The starting design was a 64-residue, three-helix minibinder directed at FliS, a bacterial flagellar secretion chaperone.

Target sequence: MYAARRAIGAYAQVGIETSVVDANPHRLIAMLFDGARAAIKLAAASIQRGDVFAKLRAIEKAMSIIGQGLQASLDHERGGDIAVQLNNLYDYMLRRLLVANSNNDLTILAEVDGLLAPLQDAWLAIGQTGAAVANHHLSVVG

Starting binder sequence: MEELVKKIFKLFKEEREKYAEEIEKGDPEARKAASEGLRKELEERLIKDPEGLKETVYKLLVEN

In silico complex, binder last:
């Protein structure tokens, strides 16, 4: 059991390293979105099973990815209104994650993931032709 | 906060629409070029330090 998990972890590590080395900046941001959402899901699972240390590590990782990765990557000189709005949204997410950690609040974790998901979708759509437009058109406009 | 996310999504959609006619009219090569142009424009506008970003992502996702 544990030997198989270590081997799987090693493969995941090599896969991530290769992806980062070859990634363009657009893909690097996409990886950060995916990593933040994965960390939030792990935090939620850790809360549900009462694993306080796993929760702490997962929330710290989510906050590092959002703050040091996504937020810190923003170009405020060229990004204009988009950069300002993204910065405010990332700052909100960080504040909410602090509260989720203090209160073990699964609803707040779902809230932050619900903000990241449409951002990730919008970001991925920029790098694609056709497929992203079709998915967007299939979405019911509110 | 949902209004903020909708505003950001609208801003991204507006950037995509600058290339919409090229995407709809073009052959596969024209569509690829338009998509790459949009991606590179947003990379240059939104990402302060692309080379530093690679190191940051490696640190955050590979090292821990």

Helix 1 lay along target I82, L89 and L119. Helix 2 touched target H26 and I126, and its end formed backbone hydrogen bonds with the target's S73–G79 stretch. Helix 3 covered target V20, L28, L32 and I65. All structures and binding effects described here were computed, and none was measured.

Each mutant was made from the best binder so far, the baseline, and compared with it. Substitutions were kept only if they improved the prediction.

The first mutant, R39Y/L60W, replaced an arginine touching target H26 and a leucine against target S64, I65 and Q68. It was expected to be a far weaker binder. No reliable bound arrangement emerged, so contacts could not explain the loss or assign it to either substitution.

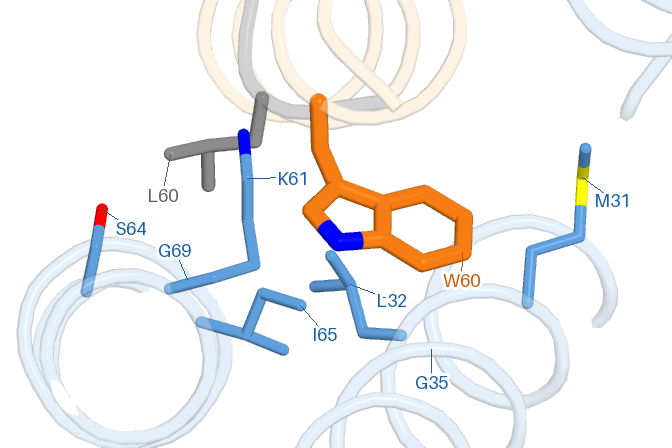
L60W is shown near target L32, S64 and I65, with the old side chain gray, the new one orange and target residues blue. Each close-up shows one of several predicted models, with close polar atoms joined by dashes; the text follows the consensus of the predictions, so the two can differ.

L46V shortened a leucine that rested against target I82 and W123 while its backbone hydrogen-bonded to that of target D75. The substitution was predicted to diminish binding greatly. The binder could not be placed with confidence; perhaps valine was too short to anchor the end of helix 2.

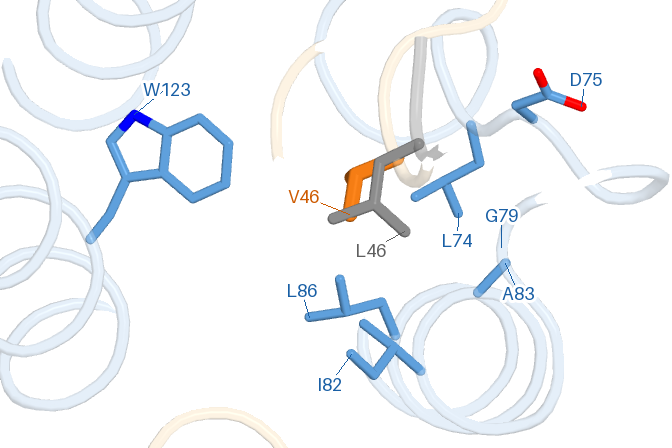
L46V is shown with target D75, I82 and W123.

L38Y/L42M changed two helix 2 leucines, both touching target I126. This mutant was expected to be a stronger binder and became the baseline. Both new residues still met I126, while binder R16, R39 and I47 gained contacts with target V133, I126 and W123, respectively. A broad ring and a flexible methionine may together have fitted the nonpolar surface better.

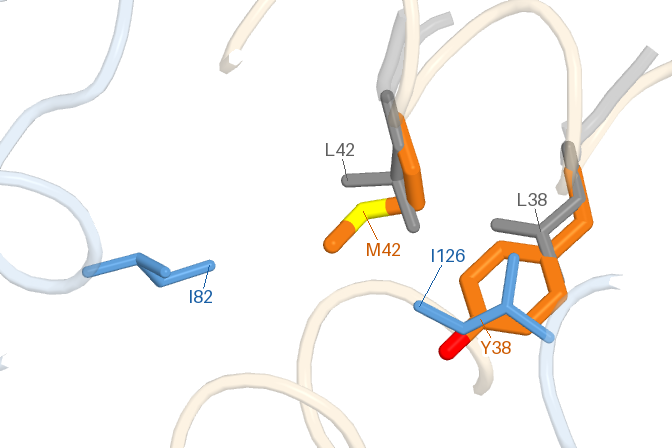
L38Y/L42M is shown with target I82 and I126.

In helix 1, F9L replaced a ring then lying against target P118 and A122. The change was predicted to boost binding and was kept. L9 touched only P118, binder V5 and K54 gained contacts with target L115 and V21, and binder R16 left target V133. The smaller side chain may have let the helix settle more comfortably.

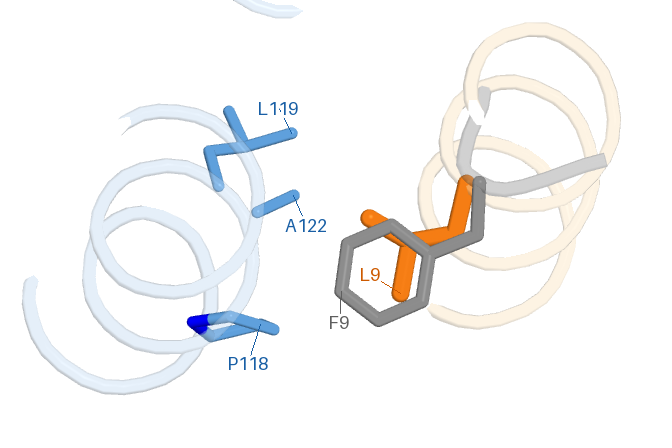
F9L is shown with target P118, L119 and A122.

Y58R removed a helix 3 tyrosine that touched target E17 and V20 and hydrogen-bonded to E17. Predicted binding was essentially unchanged, and the baseline stood. Despite its complementary charge, arginine only grazed E17, as it did V20, suggesting that the tyrosine's hydrogen bond contributed little.

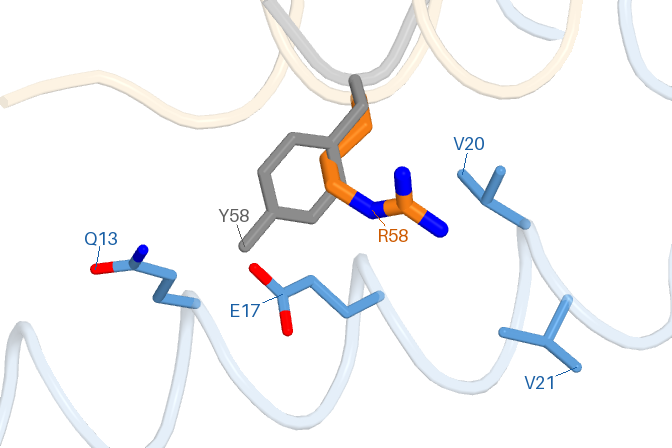
Y58R is shown with target E17 and V20.

T56Y/L61I altered a threonine that skimmed target Q68 and G69 and a leucine seated against target M31, L32 and I65. The mutant was expected to bind about as well as the baseline and was set aside. Y56 reached target L32, I65, Q68 and G69 and hydrogen-bonded to target S64 and I65, while I61 met target I16 and M31. The tyrosine's gains may have been offset by the contacts surrendered at position 61.

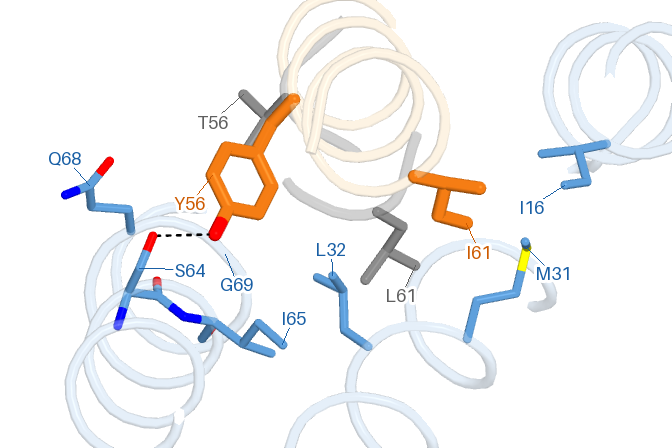
T56Y/L61I is shown with target I16, M31, S64 and I65.

I8V/E15Y changed an isoleucine among target Q85, L86, L89 and L119 and a glutamate that scarcely reached target I82. Together they were predicted to boost binding, and both were carried forward. V8 kept all those neighbors except L89, and Y15 settled against I82. A ring plausibly suited that nonpolar residue better than a carboxylate, although neither substitution was tested alone.

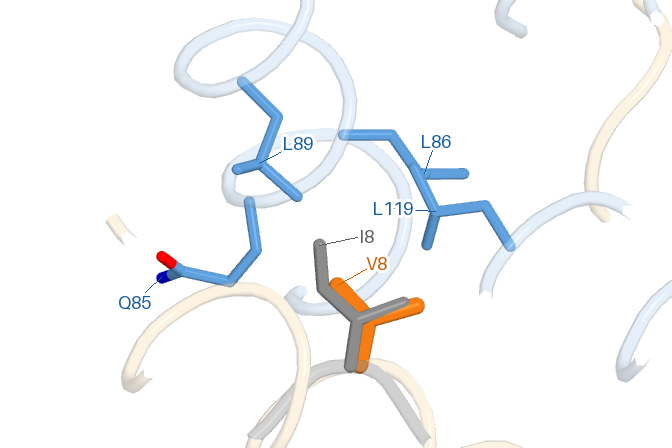
I8V is shown with target Q85, L86, L89 and L119.

E43R reversed the charge of a helix 2 residue that touched target P25 and H26 and hydrogen-bonded to the H26 backbone. A far weaker binder was expected, so E43 stayed. Arginine bonded to the backbone of target I126 instead, and binder R39 lost contact with H26. Glutamate probably suited this site because the start of a helix exposes backbone NH groups that favor a negatively charged acceptor.

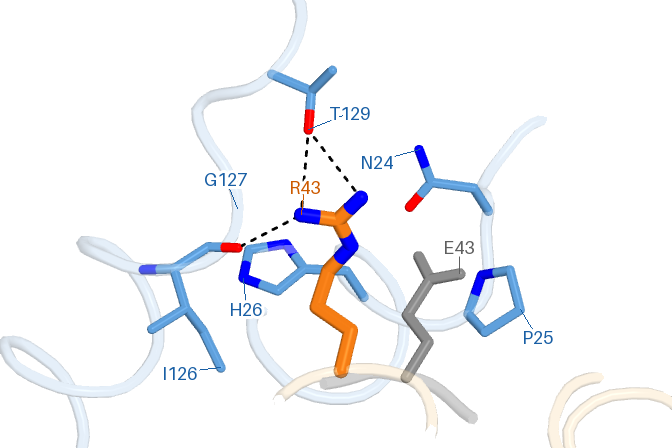
E43R is shown with target P25, H26 and I126.

E43H/I47N replaced the same glutamate and a loop isoleucine nestled against target P25, I29 and W123. The pair was predicted to diminish binding sharply and was dropped. With no dependable model of the complex, the cause remained uncertain, though losing the carboxylate and placing an amide in a nonpolar patch could each have been costly.

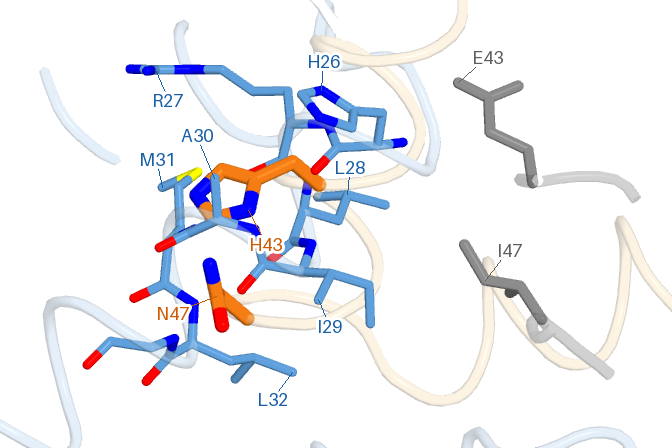
E43H/I47N is laid onto the baseline's pose near target H26 and I29.

E43V/E44R changed that glutamate and its neighbor, whose backbone hydrogen-bonded to target R78. This mutant was expected to be a weaker binder and was not kept. V43 still touched target P25 and H26 but made no hydrogen bond, and R44 sat close to the likewise positive R78. Lost bonding, repulsion or both may have been responsible.

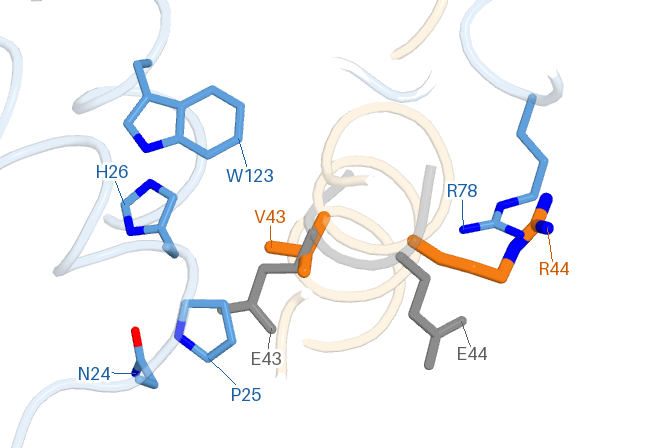
E43V/E44R is shown with target P25, H26 and R78.

E44P altered only the residue whose backbone bonded to target R78. It was predicted to diminish binding greatly and was discarded. Proline merely brushed target D75 and R78, without the hydrogen bond, and distant binder M1 lost target L89 and L115. Being rigid and lacking a backbone NH, proline may have distorted the end of helix 2 and shifted the binder.

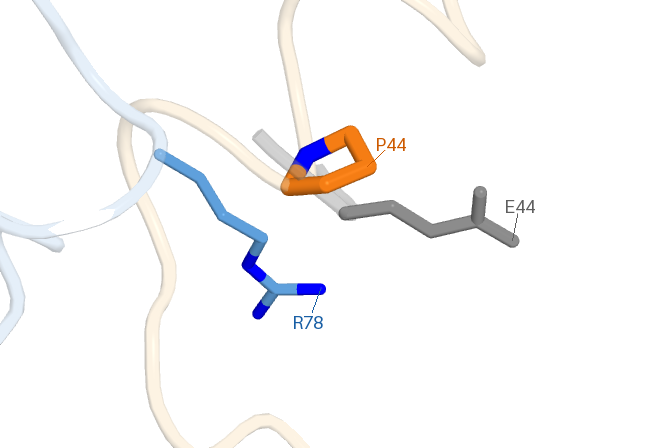
E44P is shown with target R78.

L46I/K54R exchanged the leucine against target I82 and W123 and a lysine hydrogen-bonded to the backbone of target V21. Expected binding stayed about level, leaving the baseline in place. I46 preserved the leucine's contacts, and R54 bonded to the backbones of target V20, V21 and A23 without evident net benefit. Since isoleucine branches as valine does, the earlier L46V result more likely reflected size than branching.

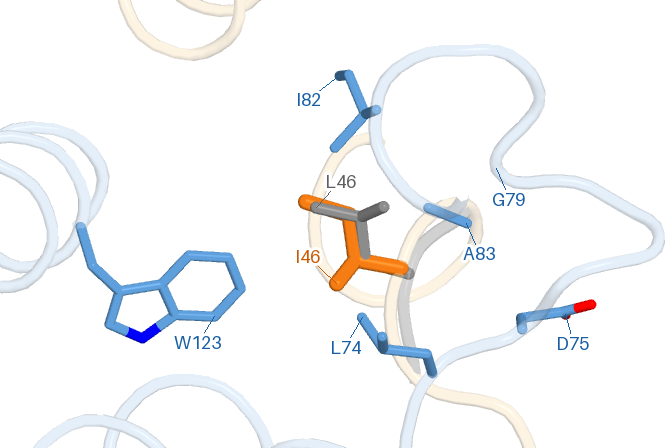
L46I is shown with target D75, I82 and W123.

K7E/L11V changed a helix 1 lysine touching target Q85 and a leucine touching target D81 and I82. The pair was predicted neither to boost nor to diminish binding and was not retained. E7 hardly reached Q85, and V11 kept only I82. Binder V8 moved onto I82 as binder Y15 and L46 left it, suggesting that this surface tolerated some repacking.

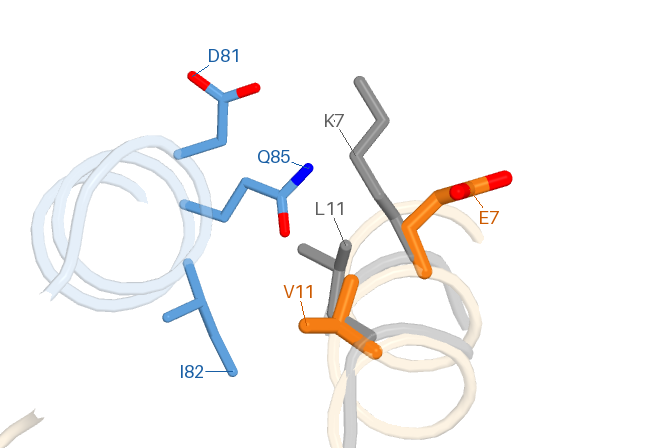
K7E/L11V is shown with target D81, I82 and Q85.

V57F/Y58F replaced a valine against target V20, L28 and L32 and the tyrosine bonded to target E17. The result was expected to be a weaker binder, and the baseline held. F57 added target M31, which binder L61 lost, while F58 touched E17 without a hydrogen bond. Because Y58R had shed that bond harmlessly, crowding by F57 seemed the likelier, though unproven, cause.

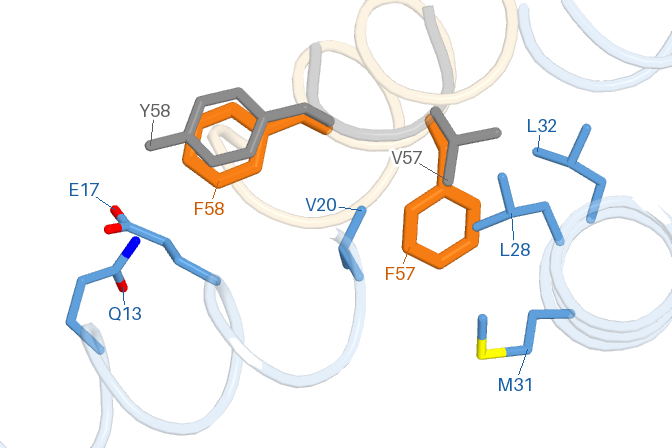
V57F/Y58F is shown with target E17, V20, L28 and M31.

M1V/M42F replaced two methionines, the first against target L89, Y92 and L115 and the second against target I126. Binding was predicted to diminish steeply, so both methionines stayed. V1 retained only Y92, whereas F42 touched I126 and also target I82. Lost reach at the terminus or excess bulk in helix 2 could have accounted for the decline.

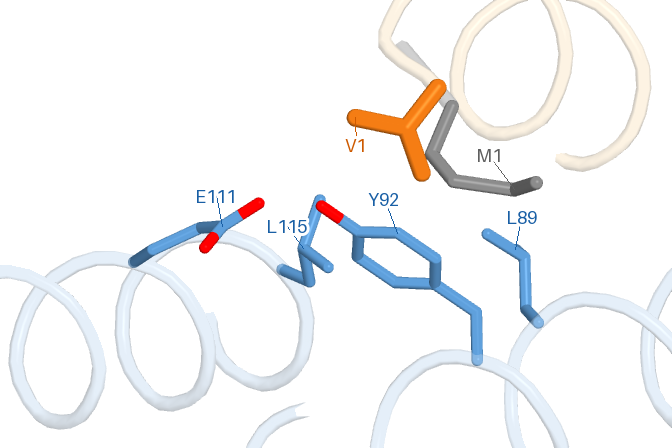
M1V is shown with target L89, Y92 and L115.

Y38F/L61F changed the tyrosine on target I126 and the leucine against target M31, L32 and I65. This mutant was expected to be a comparable binder and was not adopted. Both phenylalanines kept those contacts, and F61 added target G35. The hydroxyl at position 38 appeared dispensable, and position 61 seemed to have room for a ring.

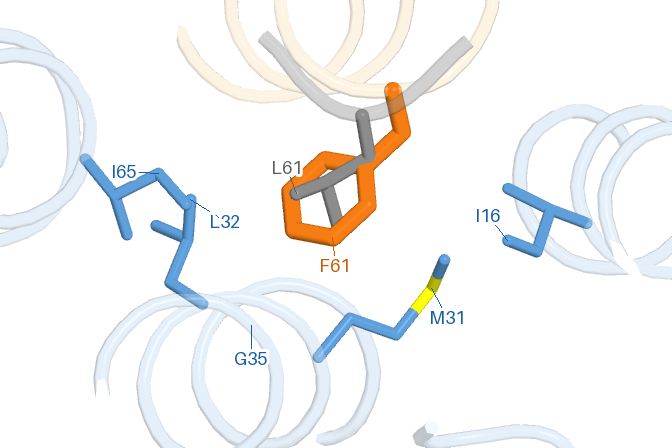
L61F is shown with target M31, L32, G35 and I65.

R39Y/Y58T replaced the arginine beside target H26 and the tyrosine bonded to target E17. It was expected to be a much weaker binder and was dropped. Y39 turned toward target G127 and G130, bonding to the G127 backbone, while T58 only skimmed target V20 and binder E43 lost its packing against H26. Both mutants containing R39Y fared badly, pointing to disruption around H26, although that substitution was never isolated.

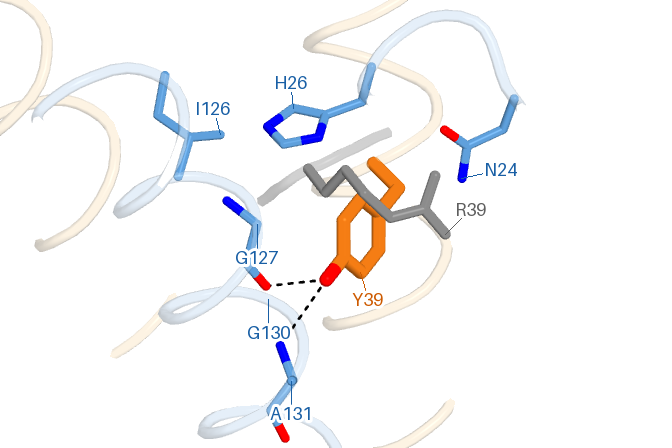
R39Y is shown with target H26, G127 and G130.

The best design overall carried I8V/F9L/E15Y/L38Y/L42M. Its interface was modelled with confidence, and it was expected to be a far stronger binder than the starting design.

Final binder sequence: MEELVKKVLKLFKEYREKYAEEIEKGDPEARKAASEGYRKEMEERLIKDPEGLKETVYKLLVEN

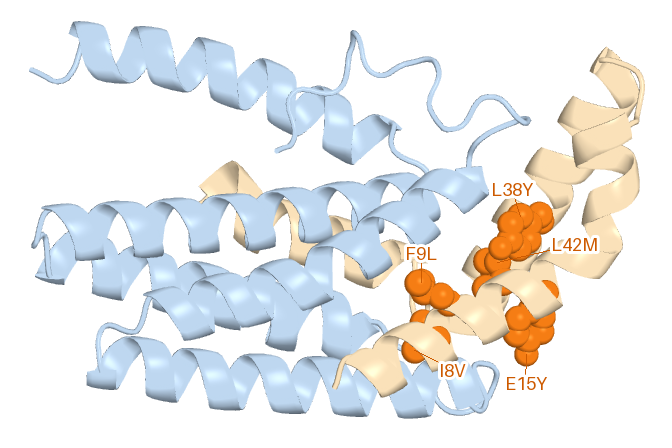
The final complex is shown with FliS pale blue, the binder pale orange and the side chains that differ from the start as orange spheres.

The predictions favored a binder that covered the nonpolar surface of FliS with well-sized side chains. In helix 1, these were leucine at 9 near target P118 and valine at 8 paired with tyrosine at 15 over target I82. In helix 2, they were an aromatic residue at 38 paired with methionine at 42 over target I126. The most sensitive region was the end of helix 2, where the predictions favored glutamate at 43 for the target H26 backbone, no proline at 44, and a leucine-sized side chain at 46 against target I82 and W123.

Evidence from paired substitutions also supported keeping binder M1, R39, a nonpolar I47, a compact V57 and L60, and avoiding positive charge beside target R78. Binder positions 7, 11, 54, 56, 58 and 61 appeared more tolerant, but extra contacts and hydrogen bonds along helix 3 brought no predicted gain.